# Side-chain changes in a minibinder against a lineage-specific thermal regulator

The target is the lineage-specific thermal regulator protein from Euryarchaeota.

Target sequence: MPLERLKKKLTTEVLWIYILSLLSRKSMYAYEVKAEIEKNFSFAPARITSYIVLYNLEKGGYVTSEWEDSENGRPNRKYYIITDSGKKLLKEGKSFINLVVSKIG

Starting binder sequence: DNELLDMYAEFADDIPNKKLKKRMKSIVKRMRAAGDSASADLALQLAQVVVEVQQAEEEEKEANQ

The two are predicted to dock like this:
């Protein structure tokens, strides 16, 4: 129970740090995020969670989005780009995690 | 707000179940048309469909274990 709760608290409950990590490597569409999380970090968020986190990250200025250009007449998706603020937040989040682990011993 | 509705529209296109996808798209369309006067009933319908999508995902995960 305690370890399972820890895993949940450090993965699905803080999905934003994993999403920022992915976006620091390349921009992507929201529908790609769930699969990329599974591939790179070996856990599966609920499909809706990725969309909610991206929405909140954009509201906070940590990512921005652009609509896909409609060369095929289907401008129905946004792709997301990490901002400088998002890169700073990612760095600060990683630093905090490292500090916690070091203090626990 | 329009950004939140855009997010739900994107999510709807990602829903595998065609029936739930259609319901989500219909609710988003109606909420856009209503604007600031969107009813509490529409908001509850949106929440209901999201829960049903999550339940379908959980059932699919359990079936694949």
């Amino acid at each position: 129970m305690p370890l399972e709760r820890l895993k949940k608290k450090l993965t699905t409950e803080v999905l934003w740090i994993y999403i920022l990590s992915l976006l620091s490597r390349k921009s992507m569409y929201a529908y790609e995020v769930k699969a990329e999380i599974e591939k790179n970090f070996s856990f599966a968020p609920a499909r809706i969670t990725s969309y909610i986190v991206l929405y909140n990250l954009e509201k906070g200025g940590y990512v921005t989005s652009e609509w896909e250009d409609s060369e095929n007449g289907r401008p129905n998706r946004k792709y997301y780009i990490i901002t400088d603020s998002g890169k700073k937040l990612l760095k600060e989040g990683k630093s905090f995690i490292n500090l916690v682990v070091s203090k626990i011993g | 707000d329009n950004e939140l509705l855009d997010m739900y529209a994107e999510f709807a296109d990602d829903i595998p179940n065609k029936k739930l996808k259609k319901r989500m798209k219909s609710i988003v369309k109606r909420m856009r048309a209503a604007g600031d006067s969107a009813s509490a009933d529409l908001a509850l319908q949106l929440a209901q469909v999201v829960v049903e999508v999550q339940q379908a995902e959980e059932e699919e995960k359990e079936a694949n274990q």

All complexes described here are computed models, so every binding outcome is a prediction rather than a measurement.

## Binder helices 1 and 3 against the target

The first trial, V51A/Q54E, alters binder helix 3, where Val51 has no steady target contact and Gln54 rests against target Ile48. Predicted binding is essentially unchanged, and the starting design remains the running best. Glu54 touches target Ala46 as well as Ile48, but binder Glu57 loses its hydrogen bond to the target Arg47 backbone, so gain and loss may cancel.

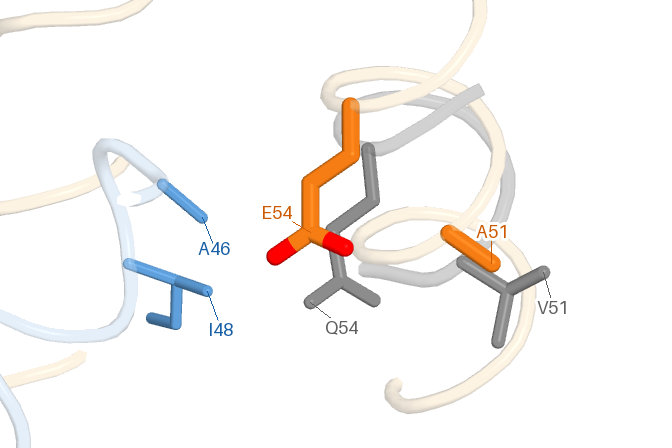
Q54E/V51A beside target Ala46 and Ile48, with old side chains in gray, new ones in orange and target residues in blue. In every panel, a dashed line is a polar contact in that particular model; only those that persist from model to model count as bonds in the text.

M7I replaces a helix 1 methionine lying against target Tyr51 and Tyr55. The swap is predicted to weaken binding and is dropped. Ile7 meets both tyrosines, but binder Gln54 loses contact with target Ile48. A stiffer, branched side chain may seat the binder differently.

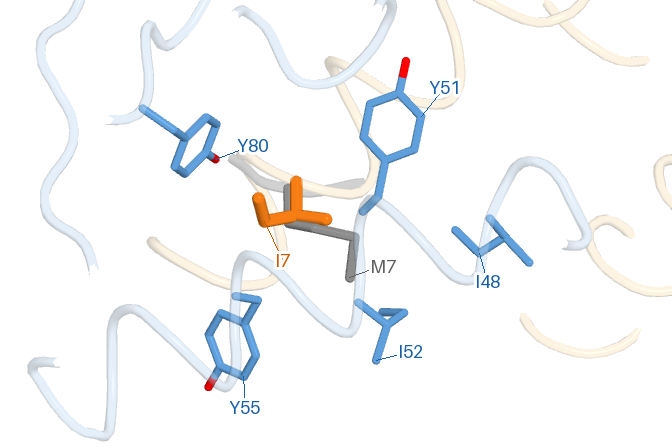
M7I with target Ile48, Tyr51, Ile52, Tyr55 and Tyr80.

L4W/E57D/K61I spans both helices. Binder Leu4 leans on target Tyr55, Glu57 holds target Arg47 through packing, a salt bridge and a backbone hydrogen bond, and Lys61 grazes target Ala44. Together the swaps are predicted to weaken binding greatly. Trp4 still meets Tyr55, but Asp57 retains only the salt bridge and Ile61 has no steady partner. Aspartate's shorter reach may contribute, as may tryptophan's bulk.

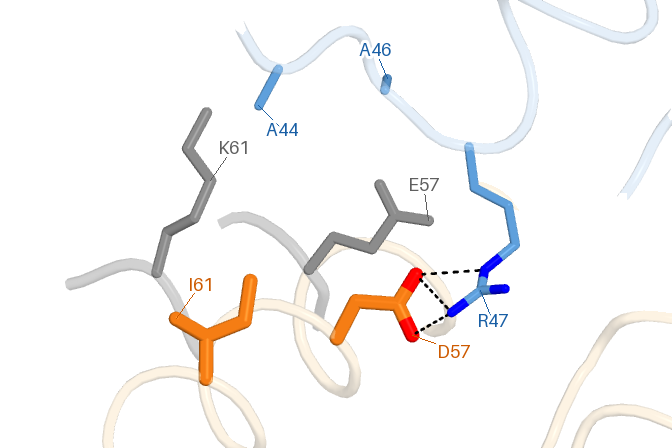
E57D/K61I near target Ala44, Ala46 and Arg47.

D13Q removes a helix 1 charge that has no steady target contact. Binding is predicted to stay about the same, and the swap is not kept. Gln13 reaches target Pro75, a gain perhaps offset by a lost hydrogen bond between the binder Asp14 backbone and target Arg47.

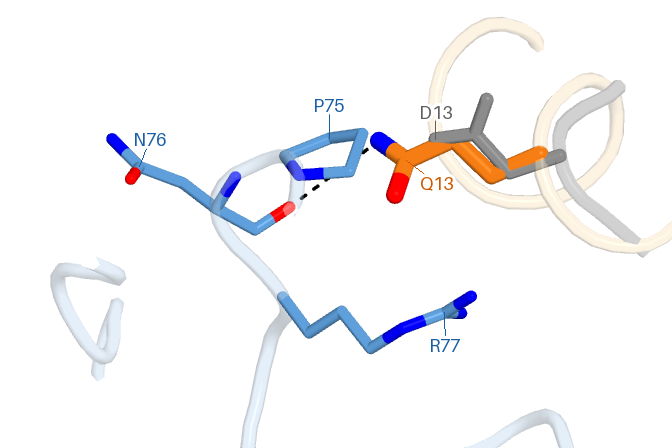
D13Q beside target Pro75, Asn76 and Arg77.

## The surface around target Ile48 and Tyr51

E10D/D14L changes two acids on helix 1. Glu10 lies against target Tyr51 and Lys78 and hydrogen-bonds to Tyr80 and the Lys78 backbone, while Asp14 touches target Tyr31, pairs with Arg47 and hydrogen-bonds to Tyr51. The pair is predicted to weaken binding sharply, and the variant cannot be placed reliably on the target. Shortening one acid and making the other nonpolar plausibly disrupts this polar network.

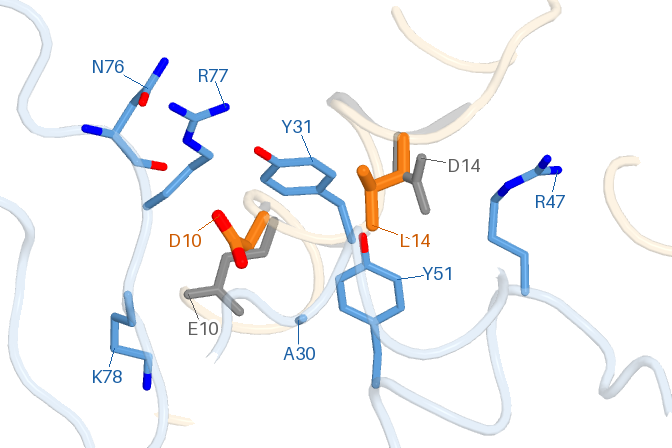
D14L/E10D laid onto the earlier design's pose, near target Tyr31, Arg47, Tyr51 and Lys78.

In F11Y/Q54E, the original binder Phe11 sits against target Arg47, Ile48 and Tyr51, and Gln54 against that same Ile48. This trial is predicted to strengthen binding and becomes the running best. Tyr11 keeps the ring's contacts, while Glu54 lies along target Ala46 to Ile48 and hydrogen-bonds to the backbone of Arg47 and Ile48. Binder Glu57 gives up its own backbone bond there. A carboxylate suits backbone amide groups, but Q54E brings no gain alongside V51A, so the benefit may depend on Tyr11.

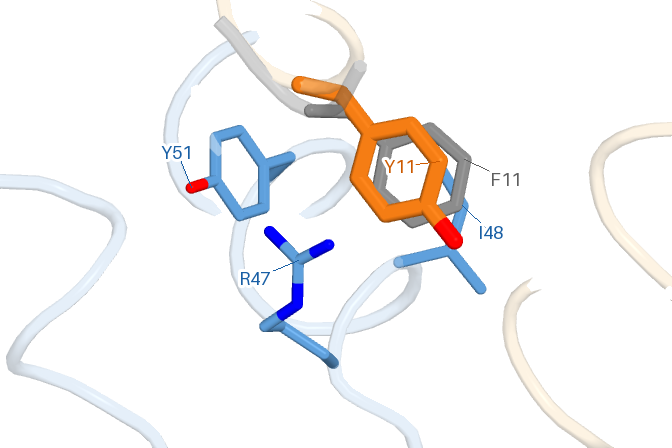
F11Y with target Arg47, Ile48 and Tyr51.

Y8R replaces a helix 1 tyrosine that now contacts target Ile48. On its own, it is predicted to weaken binding severely, leaving no dependable model of the complex. A charged arginine probably makes a poor cover for this nonpolar target side chain.

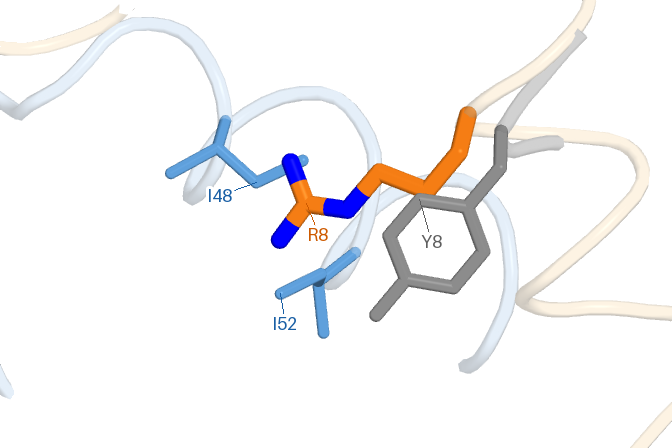
Y8R laid onto the earlier design's pose, beside target Ile48 and Ile52.

M7W/I15A enlarges binder Met7, against target Tyr51 and Tyr55, and trims loop residue Ile15, which only brushes target Arg47. The combination is predicted to weaken binding greatly. No trustworthy pose emerges, so crowding of the tyrosines by tryptophan is only a possible explanation.

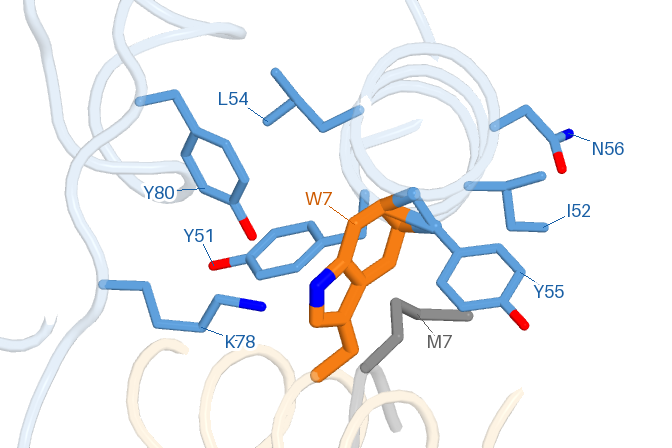
M7W among target residues including Tyr51, Ile52 and Tyr55.

E3G/E10Q removes two helix 1 charges. Glu3 lightly touches target Tyr55 and Lys59, whereas Glu10 contacts target Tyr51 and Lys78 and hydrogen-bonds to Tyr80. Predicted binding holds level, and the running best stands. Gly3 skims Tyr55, and Gln10 touches Lys78 and bonds to its backbone, suggesting that position 10 can do without a charge.

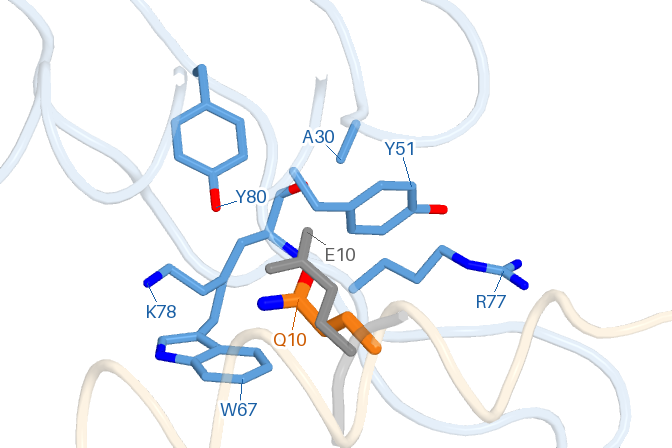
E10Q near target residues including Tyr51, Lys78 and Tyr80.

Y11V/D14Y/K61H alters three binder contacts: Tyr11 with target Arg47, Ile48 and Tyr51; Asp14 with target Tyr31, Tyr51 and now Arg77; and Lys61 with target Glu38, close to the like charge of Lys34. It is predicted to weaken binding substantially. Val11 keeps its neighbors, Tyr14 meets target Tyr31 and Arg47, and His61 touches target Ala44. However, the salt bridges to Arg77 and Glu38 vanish, as does position 14's hydrogen bond to Tyr51. New contacts elsewhere apparently cannot compensate.

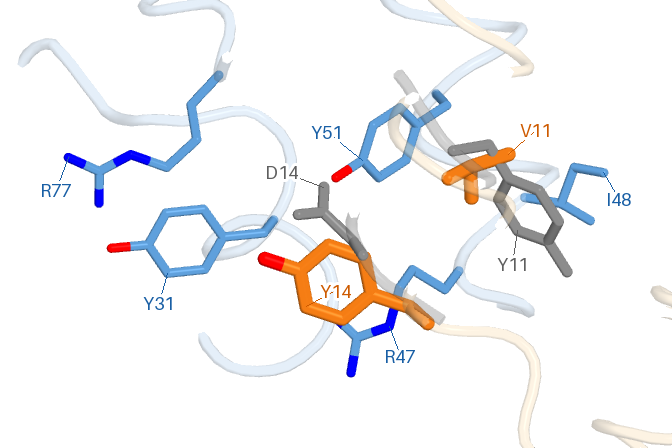
D14Y/Y11V with target Tyr31, Arg47, Ile48, Tyr51 and Arg77.

D14N/E54K neutralizes binder Asp14, the partner of target Tyr51 and Arg77, and reverses the charge of Glu54, which bonds to the target backbone at Arg47 and Ile48. These swaps are predicted to weaken binding sharply, with no reliable placement. Asparagine cannot form a salt bridge and lysine cannot accept those hydrogen bonds, so either could be responsible.

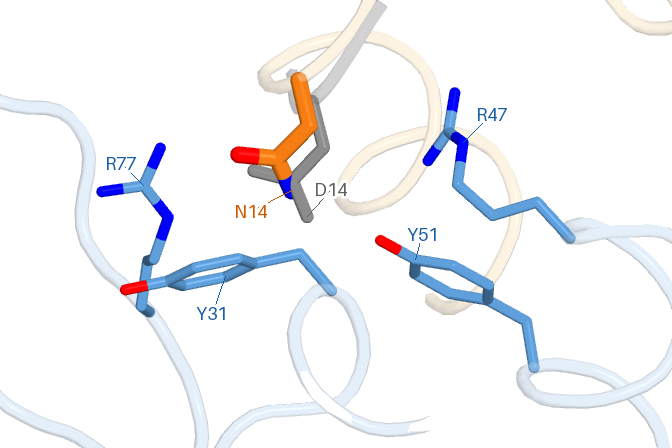
D14N laid onto the earlier design's pose, near target Tyr31, Arg47, Tyr51 and Arg77.

Y11I removes only the binder ring that covers target Arg47, Ile48 and Tyr51. The swap is predicted to weaken binding greatly. Ile11 keeps Ile48 and Tyr51 but misses Arg47, and binder Tyr8, Glu10 and Asp14 each lose a contact, despite gains on helix 3. A broad aromatic ring seems to help seat helix 1.

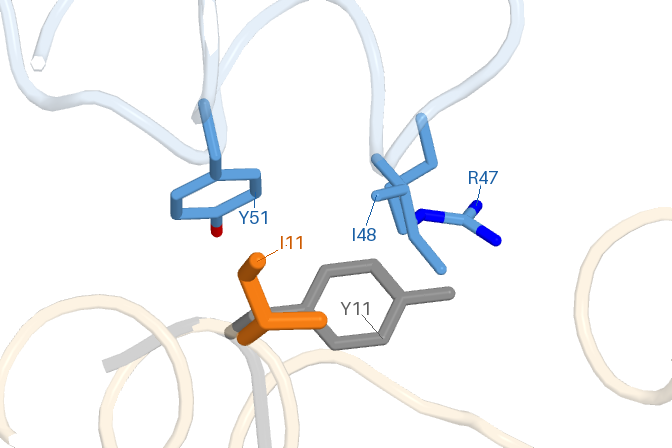
Y11I with target Arg47, Ile48 and Tyr51.

V50I adds one carbon to a helix 3 residue resting on target Ile48. It is predicted to strengthen binding and joins the running best. Ile50 has the same partner, so the gain probably reflects closer nonpolar packing.

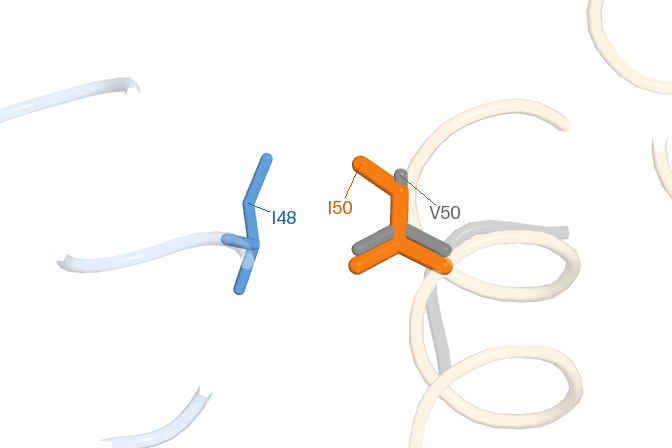
V50I beside target Ile48.

M7D/D14Y/V53W changes binder Met7, now against target Tyr51, Ile52 and Tyr55; Asp14, bonded to target Tyr51 and Arg77; and Val53, which grazes target Arg47. The set is predicted to weaken binding severely, and its pose is uncertain. Likely costs include burying a charge at position 7 and losing the salt bridge at 14, though neither is isolated.

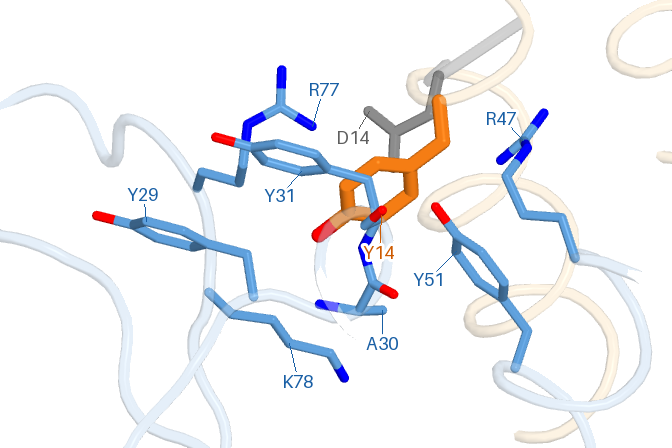
D14Y laid onto the earlier design's pose, near target Tyr31, Arg47, Tyr51 and Arg77.

## The flanks at target Tyr55 and Arg47

In E3G/I15T/K22R, binder Glu3 starts with a salt bridge to target Lys59, loop residue Ile15 brushes target Arg47, and Lys22 on helix 2 has no steady target contact. The trial is predicted to strengthen binding, and all three swaps carry forward. Gly3 only skims target Tyr55 and Arg22 remains unengaged, but Thr15 hydrogen-bonds to Arg47. That small polar side chain is the most plausible source of the gain, although it is not tested alone.

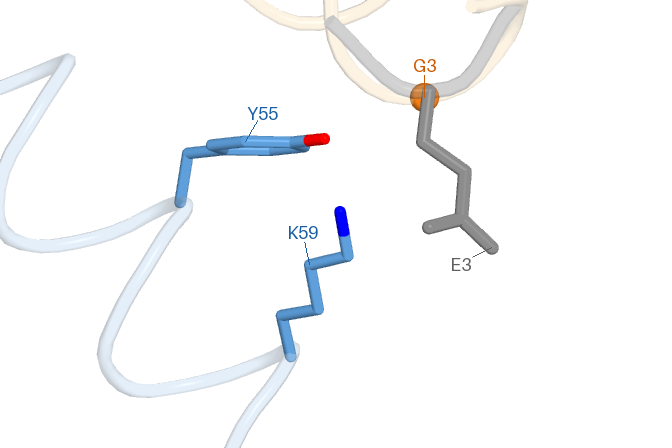
E3G near target Tyr55 and Lys59.

L4W/T15Y puts large rings in place of binder Leu4, against target Tyr55, and Thr15, bonded to target Arg47. Together they are predicted to weaken binding greatly. Each ring scarcely reaches its partner. Although binder Pro16 and Glu60 gain contacts with Arg47, Ile50 leaves target Ile48 and Glu54 loses its bond to the Arg47 backbone, suggesting that the bulk displaces helix 3.

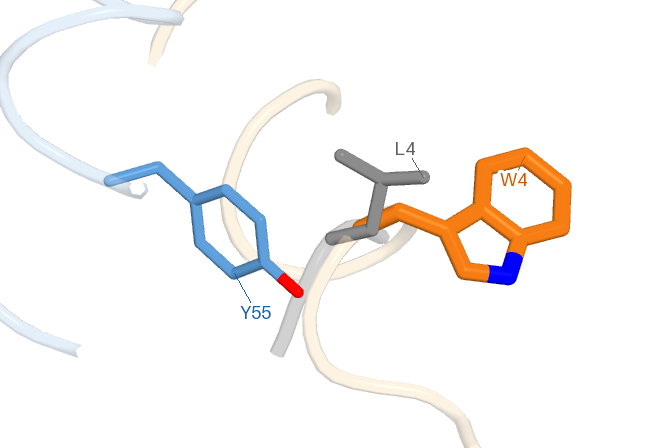
L4W beside target Tyr55.

G3I/D14Q/E54F replaces binder Gly3, at the edge of target Tyr55; Asp14, bonded to target Tyr51 and Arg77; and Glu54, bonded to the target backbone. This trial is predicted to weaken binding sharply and yields no credible pose. Loss of both carboxylates is a reasonable explanation, with the role of Ile3 unresolved.

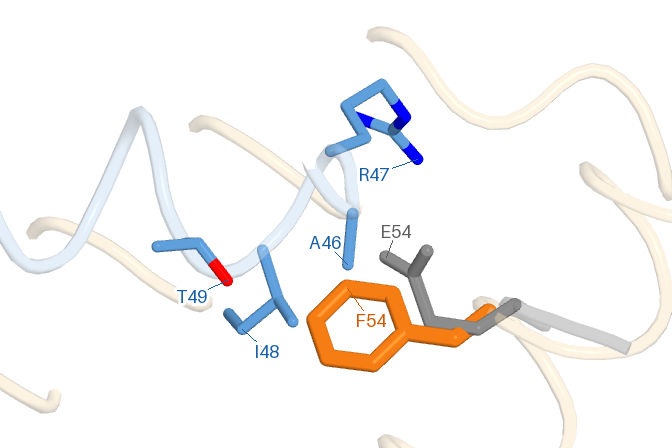
E54F laid onto the earlier design's pose, beside target Ala46, Arg47, Ile48 and Thr49.

## The interface as a whole

The best design overall carries E3G/F11Y/I15T/K22R/V50I/Q54E, a set predicted to strengthen binding greatly over the start, and its interface is modeled with confidence.

Final binder sequence: DNGLLDMYAEYADDTPNKKLKRRMKSIVKRMRAAGDSASADLALQLAQVIVEVEQAEEEEKEANQ

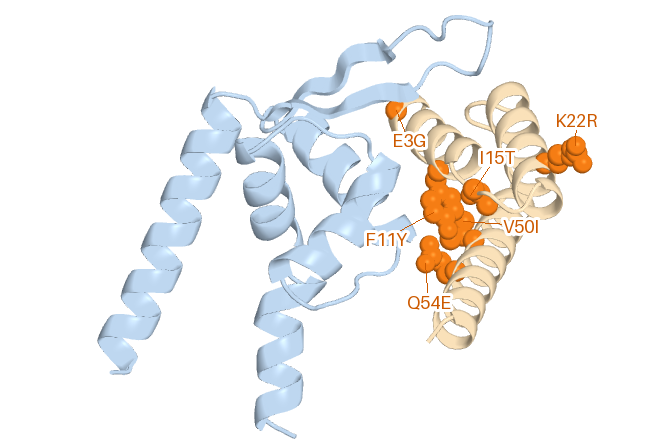
The whole final complex, with the target in pale blue, the binder in pale orange and side chains that differ from the start as orange spheres.

The predictions favor a nonpolar center over target Ile48, Tyr51, Ile52 and Tyr55. The binder supplies it with leucine at 4, flexible methionine at 7, aromatic rings at 8 and 11, and isoleucine at 50.

Around this center, they favor well-placed polar groups on the binder: aspartate at 14 for target Tyr51 and Arg77, glutamate at 54 for the target backbone at Arg47 and Ile48, and threonine at 15 for Arg47. Binder Glu57 and Lys61 add salt bridges to target Arg47 and Glu38, respectively, and position 10 appears to accept glutamate or glutamine beside target Lys78.

The clearest swaps to avoid are isoleucine at 7 or 11 and arginine at 8, each predicted to weaken binding by itself. On evidence from combined swaps only, the predictions also argue against large rings at 4, 7 or 15 and against giving up the acids at 14 and 54.